Shaping a minibinder for a Chloroflexota response regulatory domain

An arginine, with its long stem and positively charged tip, stood on a helix of the target, near a leucine and a pair of tyrosines. The target was a response regulatory domain-containing protein from unclassified Chloroflexota, possibly just one domain of it, and the binder was an 89-residue miniprotein. Every structure and binding verdict here came from computation, not experiment.

Target sequence: MALEIGIPVIDPYGSVFRLLRTLGLPFGMWRVDDAAEAANAPFAILGVYGKPDPAAIAAVARRVPTVLYSVMARPSYDDAIALGAIDVVSDGMAPTAARAVLLNALERS

Starting binder: MKKEFFKFLMELFDVYVEEPEDEEDKLIVEKAFAALVAFALNYANDDDGFDVDEDEVEEFLEDFPSDELKDLFKELISFAKEEGLISIN

The starting binder could not be placed on the target with confidence. Each design made one or more substitutions in the incumbent, the best binder up to that point, and was compared with it.

The first design, F64L, was expected to be a stronger binder. The smaller leucine sat in a binder loop and made no consistent contact with the target. The model now settled on a pose, but the contacts did not reveal why. F64L became the incumbent.

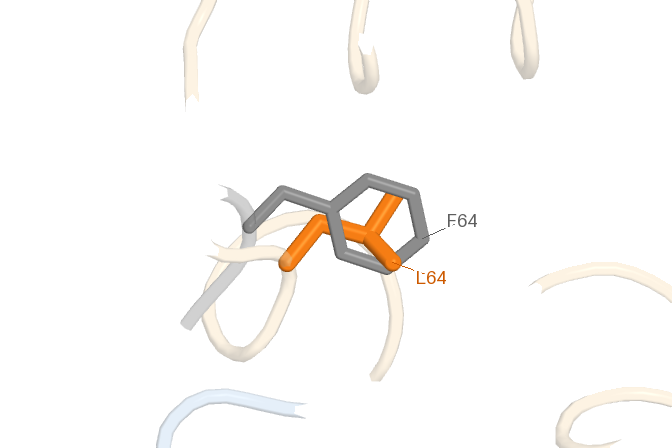
F64L, with the old binder laid onto the new pose, the old side chain gray and the new one orange; target residues, blue in the close-ups, are too distant to appear. These views use one predicted model apiece and draw its polar contacts as dashes; only those that persist from model to model count as bonds in the text.

With M10E/E30I/L41N, predicted binding was greatly improved. Position 10, in the binder's first helix, had no stable target contact before or after. In the second helix, E30 had formed a salt bridge with target R18, whereas I30 packed against target S15, R18 and L19. L41 had rested on target Y13 and Y49, and N41 instead hydrogen-bonded to the Y49 backbone.

The wider interface shifted too. Binder F13 met target R18 as binder F33 left it, binder A38 and L64 reached target M72, and binder K31 let go of target D91. No substitution could take sole credit, and all three were carried forward.

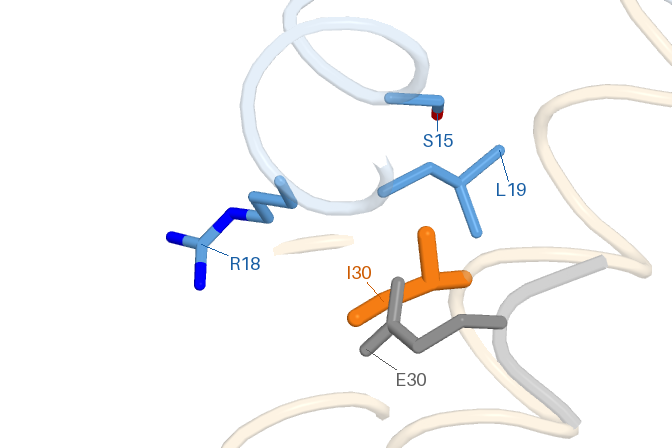
E30I with target S15, R18 and L19.

F33H, also in the second helix, was predicted to strengthen binding. The phenylalanine had only grazed target S15, while the histidine hydrogen-bonded to it and packed against target Y13. A flat ring with polar nitrogens plausibly suited a spot bordered by a serine and a tyrosine. Binder F13 also gained contact with target G14, binder E18 formed a salt bridge with target R18, and the backbone of binder I30 hydrogen-bonded to S15. This design became the incumbent.

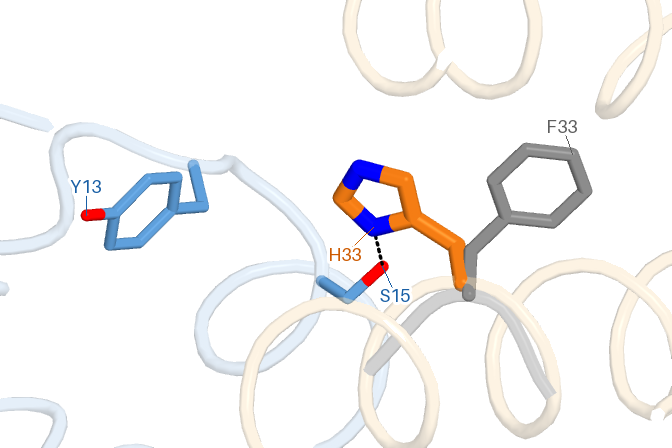
F33H with target Y13 and S15.

F13Q was expected to reduce affinity. In the first helix, the phenylalanine had lain against target G14 and R18, and the glutamine traded that packing for a hydrogen bond to the backbone of target Y13. Binder E18 lost its salt bridge, and binder K31 came off target L19. Glycine leaves backbone exposed and arginine offers a broad face, so a ring probably covered them better than a flexible amide.

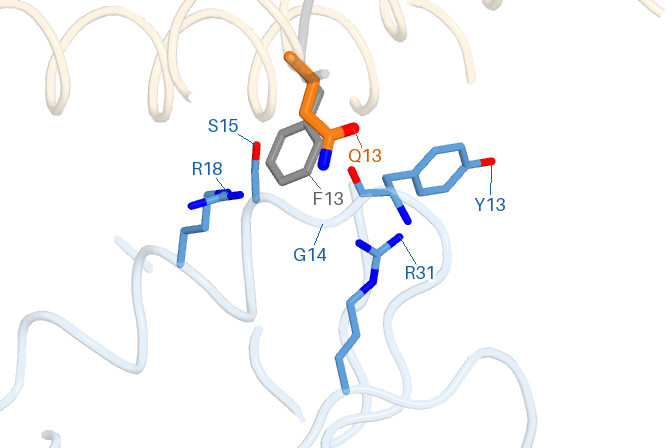
F13Q with target Y13, G14, S15, R18 and R31.

The V37I design was predicted to bind far more weakly. Both side chains packed from the second helix against target Y13 and Y49, so the contacts left the drop unexplained. Perhaps the space beside the tyrosines could not comfortably take an extra carbon.

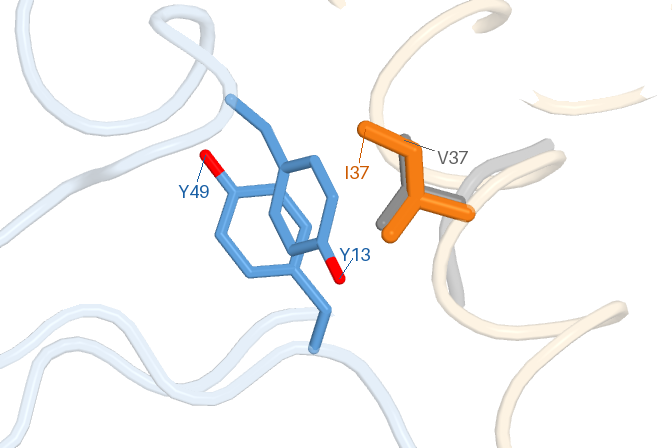
V37I with target Y13 and Y49.

I30E, which restored the starting residue, was expected to give a much weaker binder. The glutamate still packed on target R18 and L19 and formed a salt bridge with R18, but the packing and backbone hydrogen bond to target S15 disappeared. So did the E18 salt bridge and the packing of binder F13 on target G14 and binder H33 on target Y13. Nonpolar bulk apparently served this position better than a complementary charge.

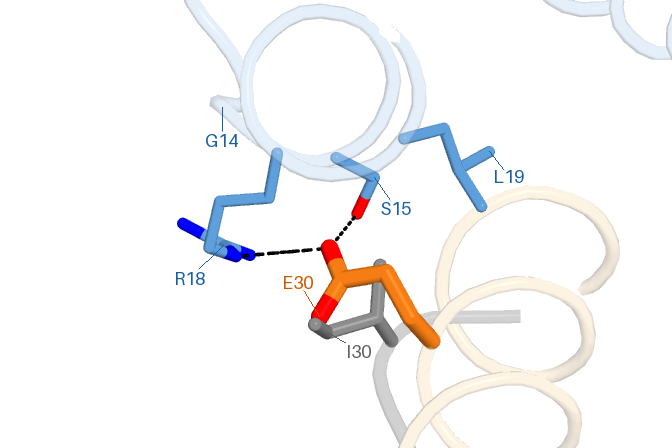
I30E with target G14, S15, R18 and L19.

Predicted binding was reduced by V17Q. This first-helix position only brushed target R18 with either side chain, but the neighboring binder E18 lost its salt bridge. The longer glutamine may have disturbed the arrangement around the arginine.

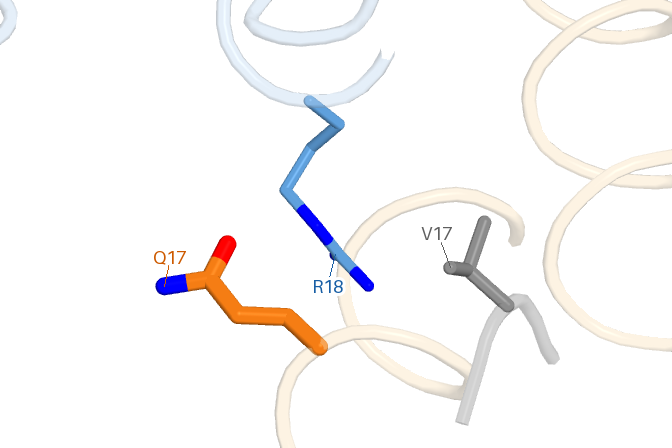
V17Q with target R18, the old binder laid onto the new pose.

V17L was predicted to weaken binding as well. Leucine turned the valine's glancing contact into real packing on target R18, while binder K31 lost target L19. Since both polar and nonpolar replacements fell short, valine's compact shape may have been what mattered.

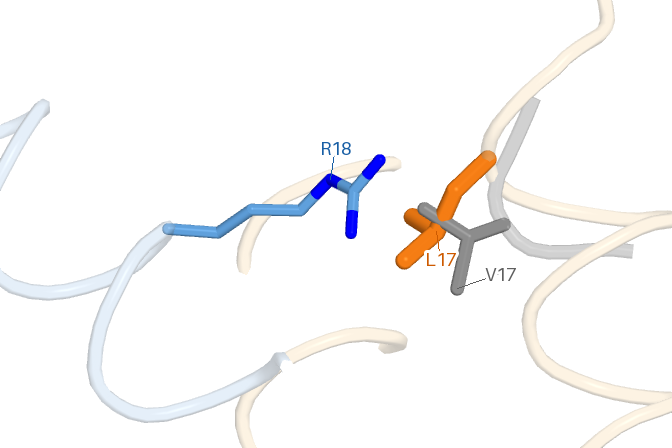
V17L with target R18.

N42E was expected to lower affinity. At the far end of the second helix, the asparagine had hydrogen-bonded to the backbone of target K51. The glutamate merely skimmed target G50, K51 and R74, forming no salt bridge with the positive residues, and binder A38 lost target M72. A charged glutamate cannot donate a hydrogen bond as an amide can, which may have contributed.

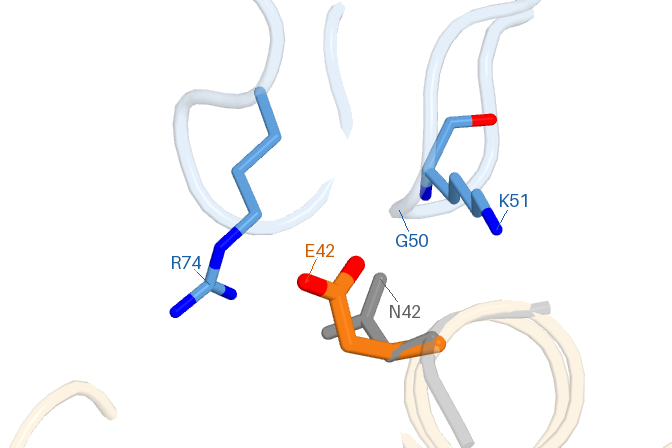
N42E with target G50, K51 and R74.

For L27P, predicted binding was sharply reduced. The leucine, early in the second helix, had lightly touched target L19 and T22, and the proline kept only a faint contact with L19. Binder V17 gained packing on target R18, but binder I30 lost its backbone hydrogen bond to target S15. Proline may have distorted the helix just ahead of I30.

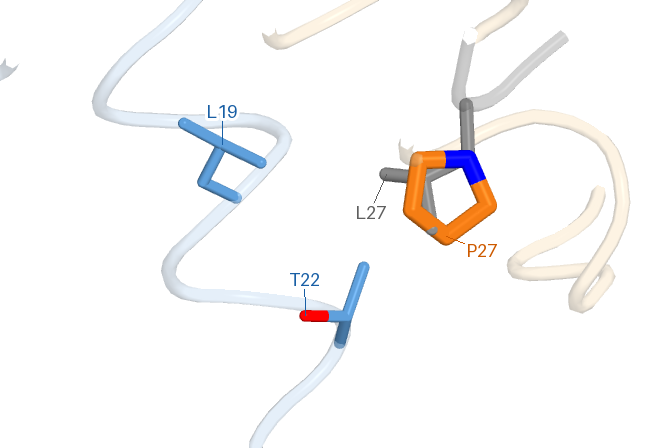
L27P with target L19 and T22.

The L27I design was predicted to bind more weakly, although isoleucine packed on target T22 where leucine had hardly reached. The contacts offered no explanation. Leucine favors helices more than either isoleucine or proline does, so its value may have lain in supporting the binder's own structure.

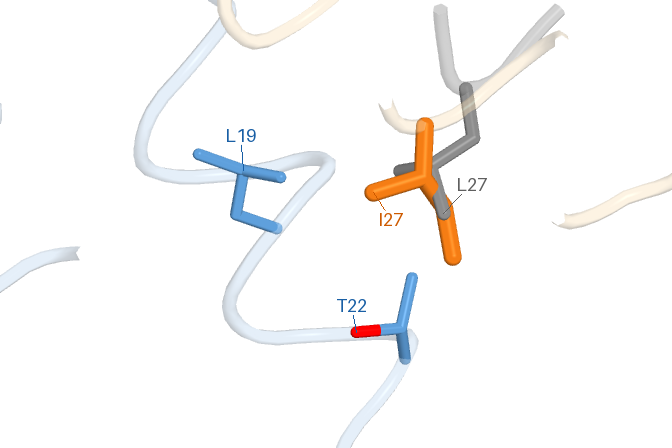
L27I with target L19 and T22.

L27A/N42H/D63L was expected to reduce affinity substantially. A27 lost the leucine's light contacts, and H42 gave up the hydrogen bond to target K51 for a marginal touch on target R74. In the third helix, L63 packed on target M72, which the aspartate had only grazed, while binder A38 lost M72. The blame could not be divided, though alanine suits helices well, so helix preference alone could not account for this result.

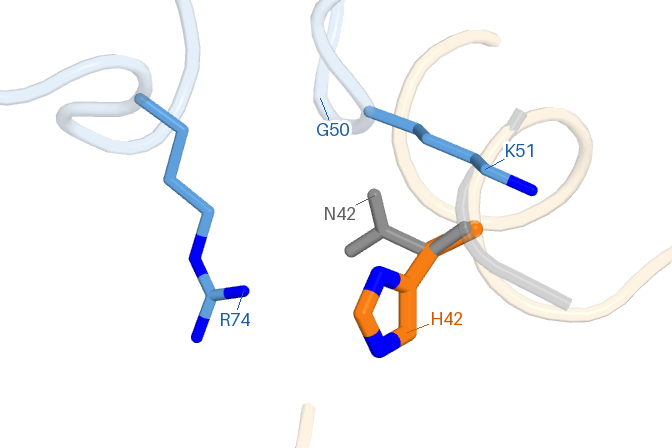
N42H with target G50, K51 and R74.

N42F was predicted to weaken binding. The ring packed against target K51 but could not reproduce the asparagine's hydrogen bond to its backbone. Every replacement at position 42 had lost that bond, suggesting that a short, well-placed amide was worth more than extra bulk.

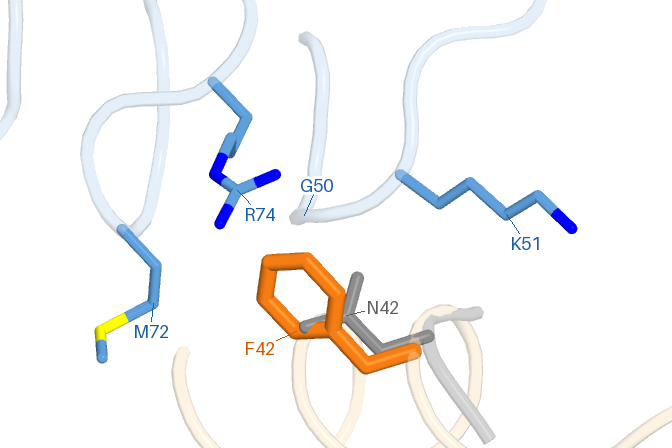
N42F with target G50, K51, M72 and R74.

K26E was expected to yield a far weaker binder. The lysine, near the start of the second helix, had been in slight contact with target R18. The glutamate formed a salt bridge with it, and binder N42 gained packing on target G50. However, binder E18 lost its own bridge, and binder F13 came off target G14 and R18. The new acid may have drawn the arginine away from its established partners.

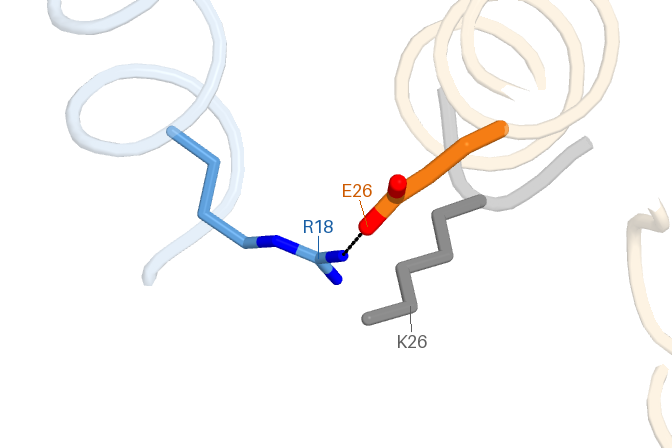
K26E with target R18.

With F13V/I30V/D63E, predicted binding was greatly reduced. V13 lost target G14 and scarcely reached target R18, whereas V30 kept the isoleucine's contacts. E63 exchanged a light touch on target M72 for a salt bridge with target R74, and binder H33 gained packing on target S15. Losing the ring at position 13 was a plausible cause, in line with F13Q, but the substitutions were not tested separately.

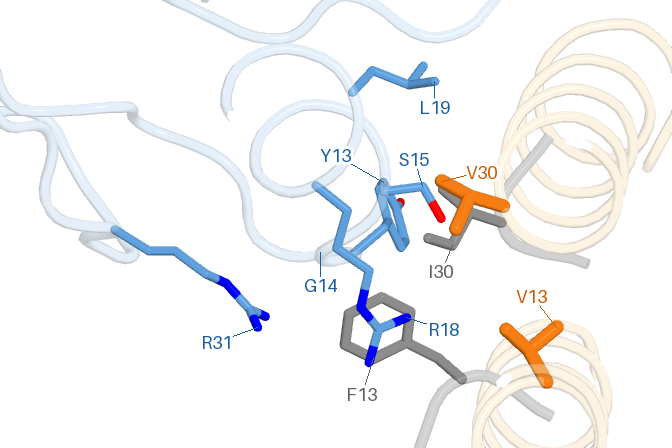
I30V and F13V with target Y13, G14, S15, R18, L19 and R31.

The I30S design was predicted to bind much more weakly. Serine retained target L19 but lost target R18 and both the packing and the backbone hydrogen bond with target S15. Binder H33 gained packing on S15, while the E18 salt bridge broke. Like glutamate, serine seemed a poor stand-in for a branched nonpolar side chain.

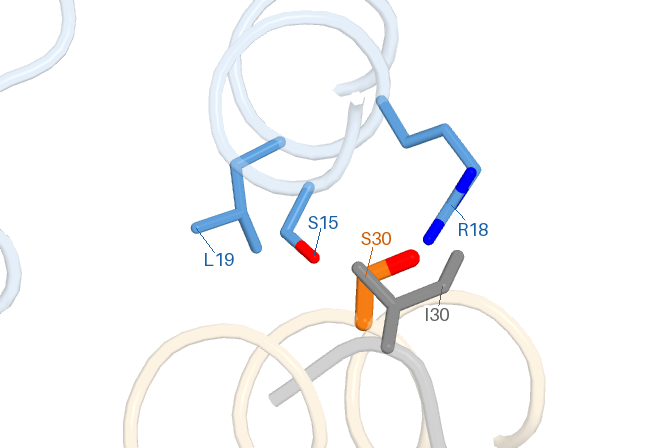
I30S with target S15, R18 and L19.

The best design overall was therefore M10E/E30I/F33H/L41N/F64L. It had a confidently modelled interface and was expected to be a far stronger binder than the start.

Final binder: MKKEFFKFLEELFDVYVEEPEDEEDKLIVIKAHAALVAFANNYANDDDGFDVDEDEVEEFLEDLPSDELKDLFKELISFAKEEGLISIN

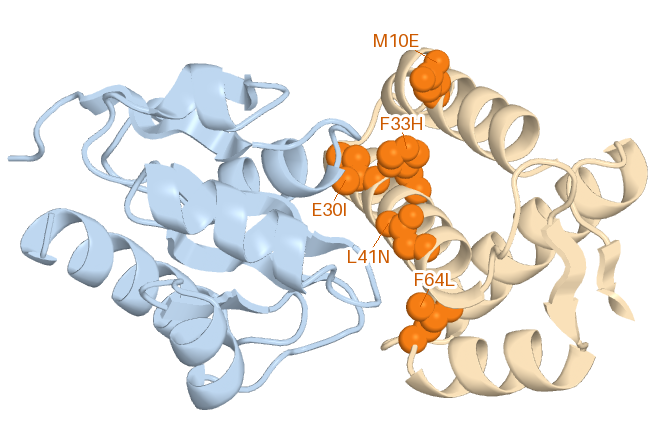
The final complex, with the target pale blue, the binder pale orange and the side chains that differ from the start as orange spheres.

Against this target, the predictions favored a second helix that matched the changing chemistry along the site. At one end, they favored nonpolar isoleucine at binder position 30 against target S15, R18 and L19, and a polar ring at 33 reaching target S15 and Y13. In the middle, compact valine at 37 lay against target Y13 and Y49. At the other end, asparagines at 41 and 42 bonded to the backbone of target Y49 and K51, though 41 was never tested alone. From the first helix, the preferred arrangement around target R18 was an aromatic ring at 13, a small valine at 17 and a salt bridge from E18.

Other contacts were present but never varied: binder F6 on target Y13, K31 on target L19, A34 and A38 around target Y49, V71 and M72, and F60 joining L64 on M72. The predictions argued against acids at 26 or 30, serine at 30, larger side chains at 17 or 37, and replacing L27 or N42. New salt bridges and extra packing repeatedly failed to improve predicted binding, often arriving as existing contacts were lost.